# Reading the interface between a nanobody and a ferredoxin

The target is a ferredoxin from Pseudomonadota, or possibly one domain of it. The site spans strands, loops and helical residues, with hydrophobic side chains among charged ones.

Target sequence: MYVILTTKPDEFHTVMEDGVTSVESYDYIFYGRKRANFTIAQIDGAERITIVEDTPPNIVNKVPSKLFESFGTLEEARAELDTLTHYGSMDIELRLV

Starting nanobody: EVQVVESGGGLVQPGGSLRLSCAASGFPATTYIAATAWYRQAPGNQHERVAIILVLDIISYRDSVKGRFTISRDNAKNTGYLQMNSLKSEDTAVYYCATYAFDVNDLDRTNEYWGQGTQVTVSS

Computed backbone of the complex, before any changes:
């Protein structure tokens, strides 16, 4: 089972704890600026995903992993990410990291 | 006491629009809302998740509603919204709002609070 985990610079980051394995990561570049990172991860035993806010007071969020949209294959997860670049003439890039 | 109340359902023609609201209240001050989701159930079917908005505005949609439905929330009002455009007969269902919350003193437990549902009927 694959999920897409999000980090936004200066807003929050998703923590790769035990039971969460990073498979592929992409930087989302909007008009030449990094606006997010999307990581395709495999969930193996993690019941919760940790998301840490990057502004004070730096709240730690423990979100049940079952609430994340899941994909049966890596190809399905890649296809979902690819839809983020199909907005007409907008300058959008997913850059593999 | 915690209350979750849906509103905004009704009868519309195909191609029409509705905006559902999910008003949540009565949470203890130690409550942290992790997610708001919309589910629907047509007669004879299981509940299916239509859309969810997690903390920090991480959003996902059921494929059949992508591009037609938009989930949002107003944290100041503890109110979630589902804007439904380009409605089809297959969208006919009772729509339920679910609120997922932690107590800050028990981060290992997620509480689920459900509304009573609001009927959406799309009929030509």
């Amino acid at each position: 089972m694959y999920v897409i985990l999000t980090t936004k610079p200066d807003e929050f980051h998703t923590v790769m704890e035990d039971g969460v394995t990073s498979v592929e990561s992409y930087d989302y570049i909007f008009y030449g600026r990094k606006r997010a990172n999307f990581t395709i991860a495999q969930i193996d035993g993690a019941e919760r995903i940790t998301i840490v806010e990057d502004t004070p007071p730096n709240i730690v969020n423990k979100v049940p992993s079952k609430l994340f949209e899941s994909f049966g294959t890596l190809e399905e997860a890649r296809a979902e990410l690819d839809t983020l670049t199909h907005y007409g003439s907008m300058d959008i890039e997913l850059r593999l990291v | 006491e915690v209350q979750v109340v849906e509103s905004g359902g009704g009868l519309v023609q195909p191609g029409g629009s509705l905006r559902l609201s999910c008003a949540a209240s009565g949470f203890p001050a130690t409550t942290y809302i992790a997610a708001t989701a919309w589910y629907r159930q047509a007669p004879g079917n299981q509940h299916e998740r239509v859309a969810i908005i997690l903390v920090l505005d991480i959003i996902s949609y059921r494929d059949s509603v992508k591009g037609r439905f938009t989930i949002s929330r107003d944290n100041a009002k503890n109110t979630g919204y589902l804007q439904m455009n380009s409605l089809k007969s297959e969208d006919t269902a009772v729509y339920y709002c679910a609120t997922y919350a932690f107590d800050v003193n028990d981060l290992d437990r997620t509480n689920e609070y459900w509304g009573q549902g609001t009927q959406v009927t799309v009929s030509s």

Numbering runs sequentially along each chain and follows no antibody scheme. All structures and outcomes here come from computed predictions, not measurements.

## The hydrophobic patch and its charged neighbors

What does L54Y do in the nanobody's CDR2? It is expected to hurt badly compared with the start. Leucine rests against target V63 and F68, whereas the tyrosine design has no reliable predicted pose. A larger ring with a polar tip probably fits this hydrophobic patch poorly.

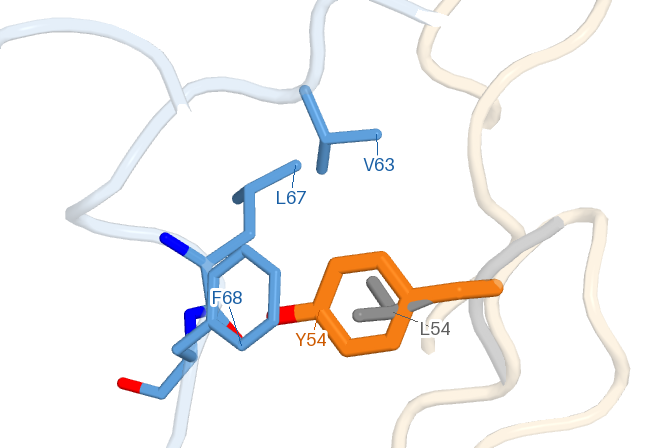
L54Y is laid onto the earlier design's pose, with the old side chain gray, the new one orange and target V63, L67 and F68 blue. These views use one predicted model apiece and draw its polar contacts as dashes; the discussion ignores those that don't recur across predictions.

How does Y100V fare in CDR3? This edit is also expected to hurt greatly. Tyrosine lies against target L67, and with valine the complex becomes uncertain. The short side chain may be unable to cover the leucine as the ring does.

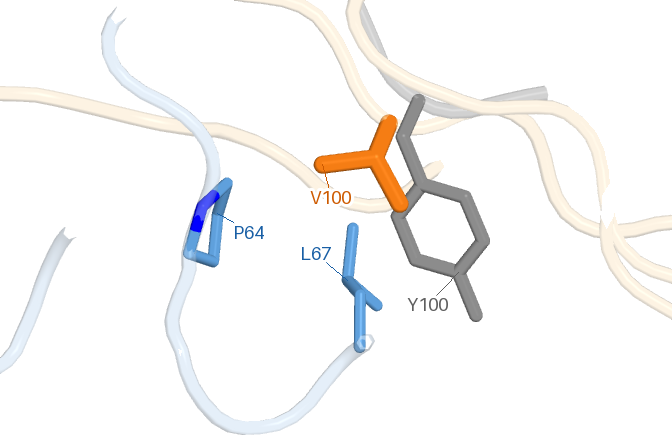
Y100V is shown with target P64 and L67.

What follows from T110E in the same loop? It is expected to help, and this design becomes the running best. Threonine hydrogen-bonds to target R48 and touches P64, while glutamate forms a salt bridge with target K66. A negative charge likely suits this basic stretch.

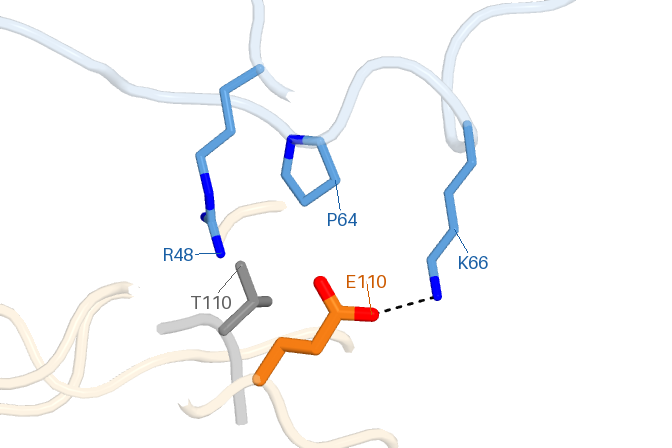
T110E appears beside target R48, P64 and K66.

What is the effect of S60K in CDR2? The edit is expected to hurt. Serine sits against target E69, but lysine leaves the nanobody without a dependable placement. Although opposite charges could attract, there may be too little room for a long side chain.

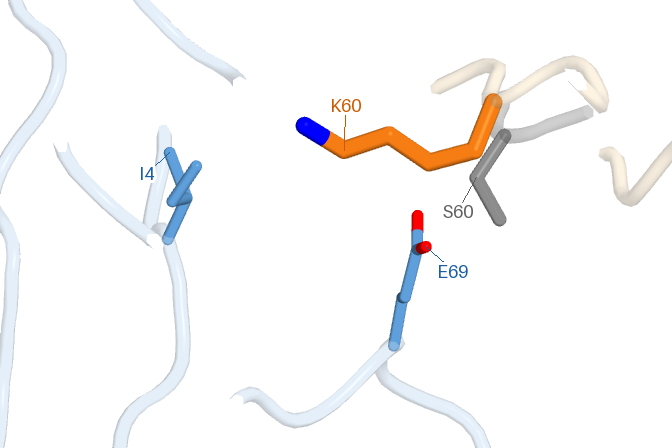
S60K is drawn with target I4 and E69.

## CDR1 opposite target P64

How does A34W compare with the running best? Tryptophan is expected to hurt. Alanine only grazes target P64, and the new design has no trustworthy pose, which suggests that the double ring exceeds the available space.

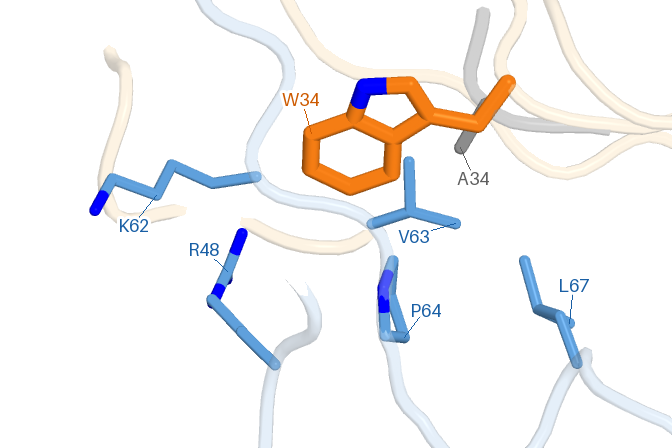
A34W is shown among target R48, K62, V63, P64 and L67.

And what about A34I? Isoleucine is expected to help, and it joins T110E in the running best. The glancing contact with target P64 becomes real packing. A medium-sized hydrophobic side chain plausibly fills a gap that alanine leaves open.

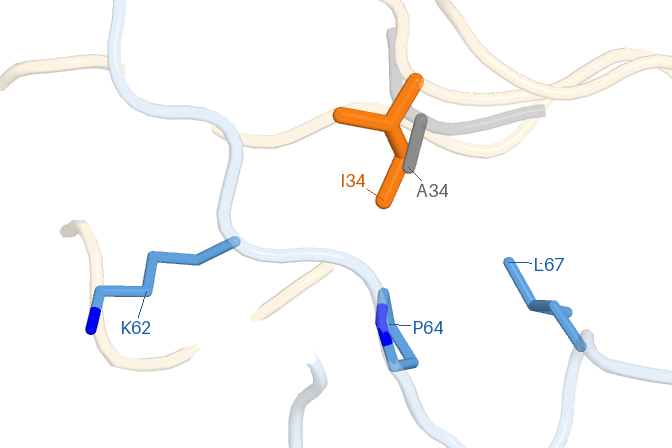
A34I appears with target K62, P64 and L67.

## Around target F12, K66 and L67

What does L56F bring to CDR2? It is expected to hurt. Both side chains meet target F12, I51 and E53. Elsewhere, binder Y32 loses its hydrogen bond to target N61, which binder F102 now touches. The rigid ring may unsettle its neighbors without reaching new partners itself.

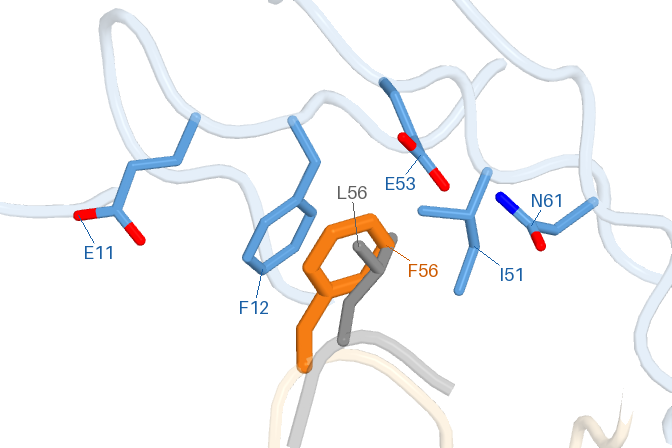
L56F is drawn with target E11, F12, I51, E53 and N61.

How does I52V, also in CDR2, turn out? The smaller residue is expected to hurt. Isoleucine presses against target L67, which valine scarcely reaches. Binder R49 gains contacts nearby, but binder E110 loses its salt bridge to target K66. Looser packing on L67 is a likely part of the cost.

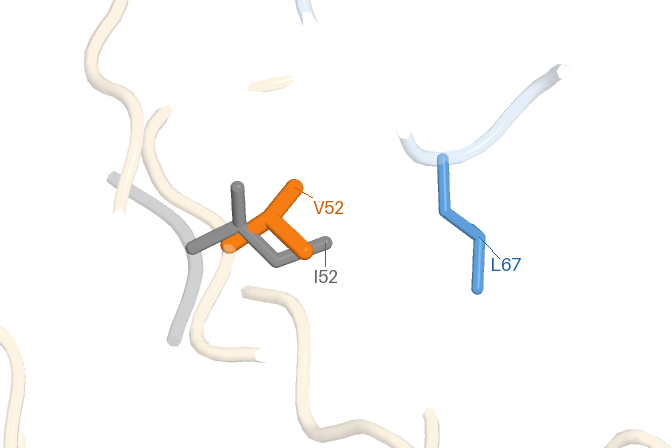
I52V is shown beside target L67.

What happens with Y100D in CDR3? This design is expected to suffer heavily. Aspartate still touches target L67, but places a charge against a hydrophobic side chain. Binder E110 and E112 lose their salt bridges to target R48 and K66, respectively, and binder L56 leaves target I51. Together with the valine result, this suggests a need for a large, mostly nonpolar surface.

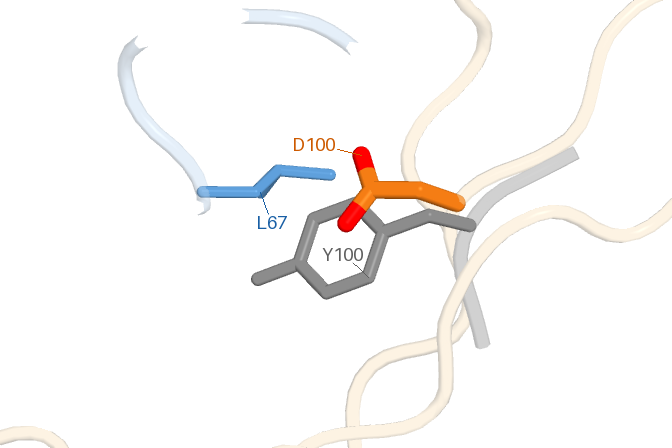
Y100D appears next to target L67.

Does I52L change the prediction? Yes, it is expected to hurt severely. Isoleucine's contact with target L67 gives way to a complex that cannot be placed reliably. The two residues are isomers, so the position of the branch probably matters.

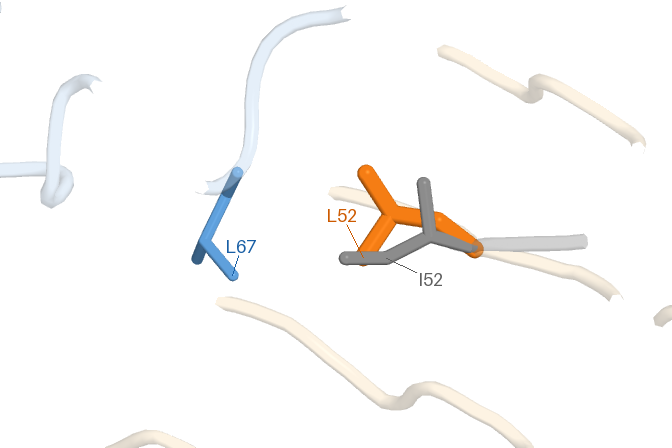
I52L is drawn with target L67.

What comes of E112R in CDR3? Reversing the charge is expected to hurt. A salt bridge with target K66 is replaced by two neighboring positive charges, which presumably repel. Binder E110 also loses its bridge to target R48 and its contact with P64.

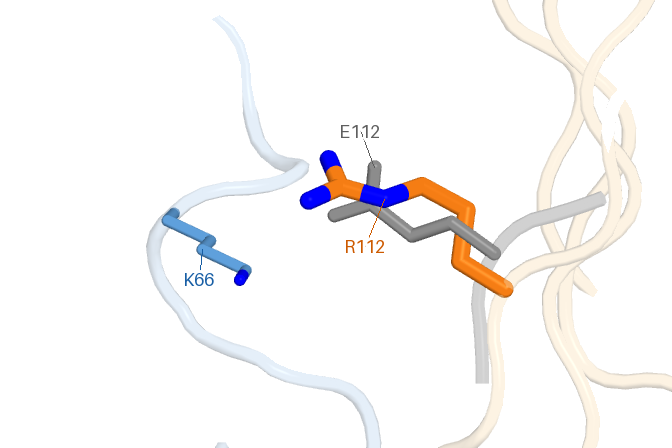
E112R is shown with target K66.

## Target E53, N61 and the CDR2 face

How does Y32R fare in CDR1? It is expected to help, and the running best now carries it with A34I/T110E. Tyrosine touches and hydrogen-bonds to target N61. Arginine keeps a hydrogen bond there, rests on target I59 and forms a salt bridge with E53. These gains appear to outweigh the loss of binder E110's bridge to target K66.

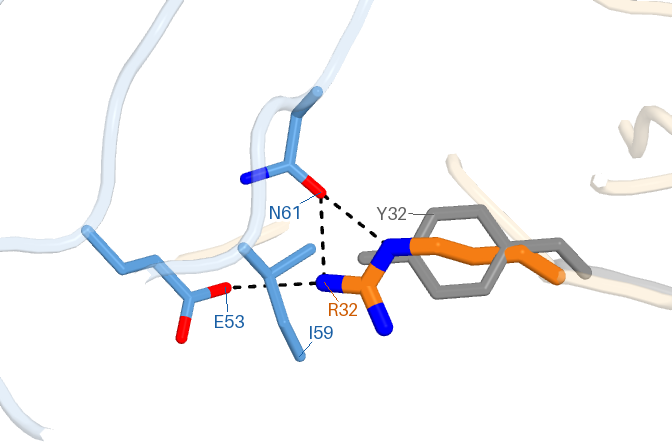
Y32R appears with target E53, I59 and N61.

What does L56Y do in CDR2? Tyrosine is expected to hurt. It retains leucine's contacts with target F12, I51 and E53 and adds hydrogen bonds to E53 and N61, so the contacts do not explain the result. As with phenylalanine, an aromatic ring may be the wrong shape.

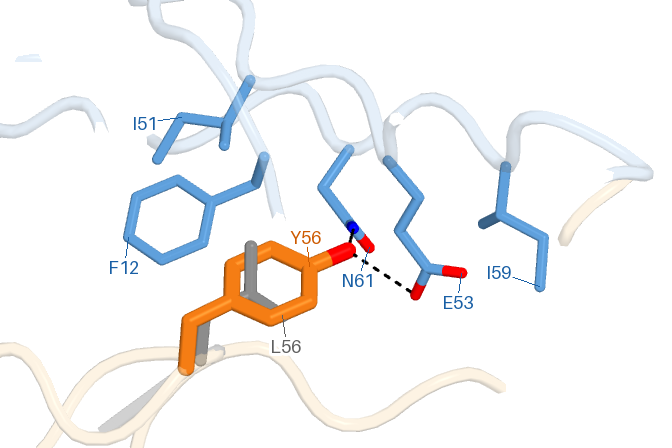
L56Y is drawn among target F12, I51, E53, I59 and N61.

Where does I52D leave the design? The edit is expected to hurt a great deal. Aspartate stays against target L67, where shielding its charge from water is probably costly. Binder R49 also loses its hydrogen bond to the L67 backbone, and binder S60 parts from target E69.

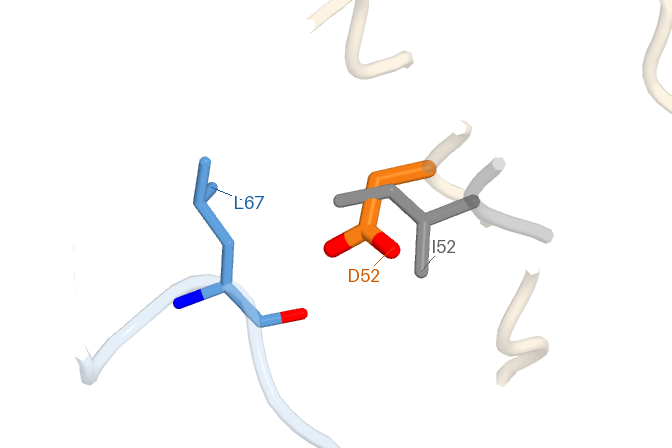
I52D is shown next to target L67.

How does L56R compare? It is expected to make little difference, so leucine stays. Arginine keeps contact with target F12 and E53, gives up I51 and forms a salt bridge with E11. Binder I58 gains contact with target T6, while binder R32 leaves target I59. The flexible chain seems to be tolerated, with gains and losses roughly canceling.

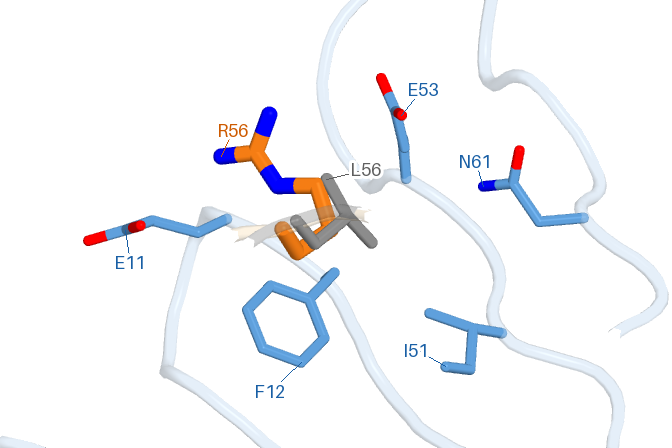
L56R appears with target E11, F12, I51, E53 and N61.

## CDR3 and the basic residues of the site

What is the effect of E112W? It is expected to hurt. Tryptophan trades the salt bridge with target K66 for contact with L67. Other contacts shift too: binder K66 pairs with target E69, but binder L54 leaves target V63, and the backbone of binder D108 loses its hydrogen bond to target R48. Both replacements of E112 point to the value of its negative charge.

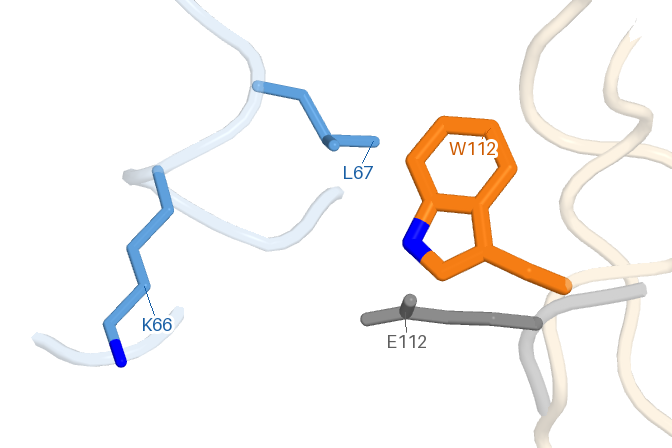
E112W is drawn with target K66 and L67.

What about R109K? No real change is expected, and the running best keeps arginine. Either residue merely brushes target R48, and binder F102 gains contact with target P64 to no evident benefit. An exchange that preserves charge at so marginal a contact probably matters little.

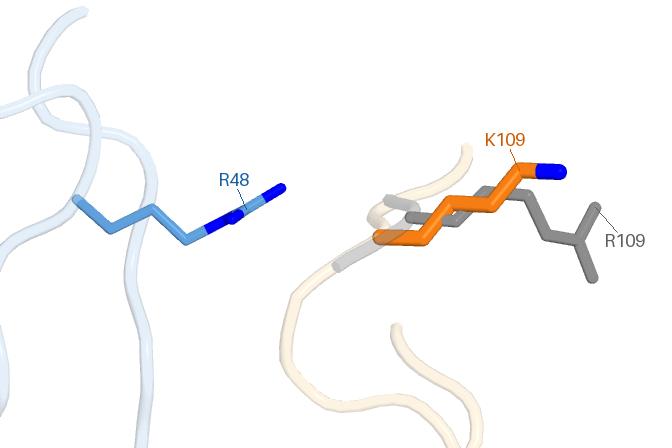
R109K is shown beside target R48.

How does F102T turn out? It is expected to help and enters the running best. Phenylalanine only skims target K62, and threonine has no lasting target contact. However, binder L107 now lies against K62, and binder D108 forms a salt bridge with it. Removing the ring may let the rest of CDR3 settle around that lysine.

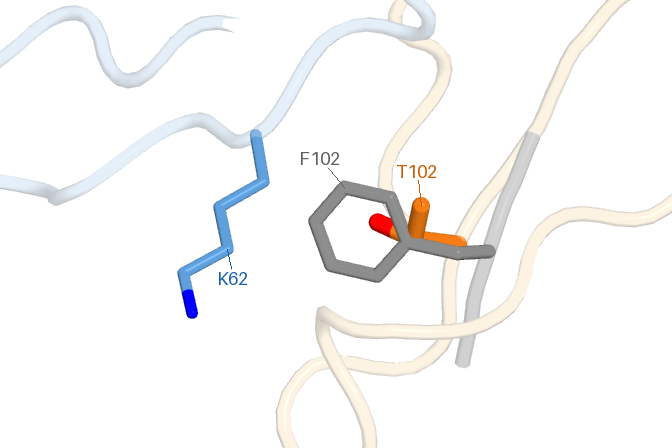
F102T appears with target K62.

## The whole interface

The best design overall is Y32R/A34I/F102T/T110E. It is predicted to be far better than the start, with a confidently modeled interface.

Its sequence: EVQVVESGGGLVQPGGSLRLSCAASGFPATTRIIATAWYRQAPGNQHERVAIILVLDIISYRDSVKGRFTISRDNAKNTGYLQMNSLKSEDTAVYYCATYATDVNDLDRENEYWGQGTQVTVSS

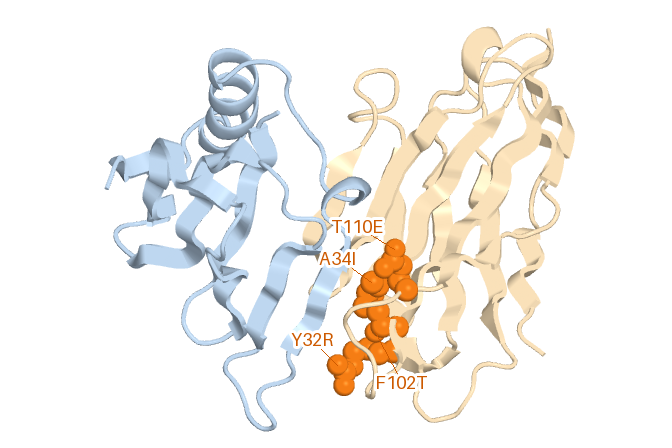
The whole complex shows the target in pale blue and the nanobody in pale orange, with side chains that differ from the start as orange spheres.

The predictions favor a closely fitted hydrophobic center, with binder I52 and Y100 on target L67 and binder L54 on target V63 and F68. Beside it, they favor a medium-sized hydrophobic residue at binder position 34 against target P64, a small residue at 60, and leucine or arginine at 56 against target F12.

Around that center, they favor complementary charge. In the best design, binder D108, E110 and E112 pair with target K62, R48 and K66, respectively, and threonine is preferred to phenylalanine at binder position 102. Arginine is favored at binder position 32 near target E53, although in the final model it keeps only its contact with target I59.

The predictions argue against aspartate facing target L67, shorter or differently branched side chains at binder positions 52 and 100, aromatic rings at 34, 54 and 56, and removal of the negative charge at 112.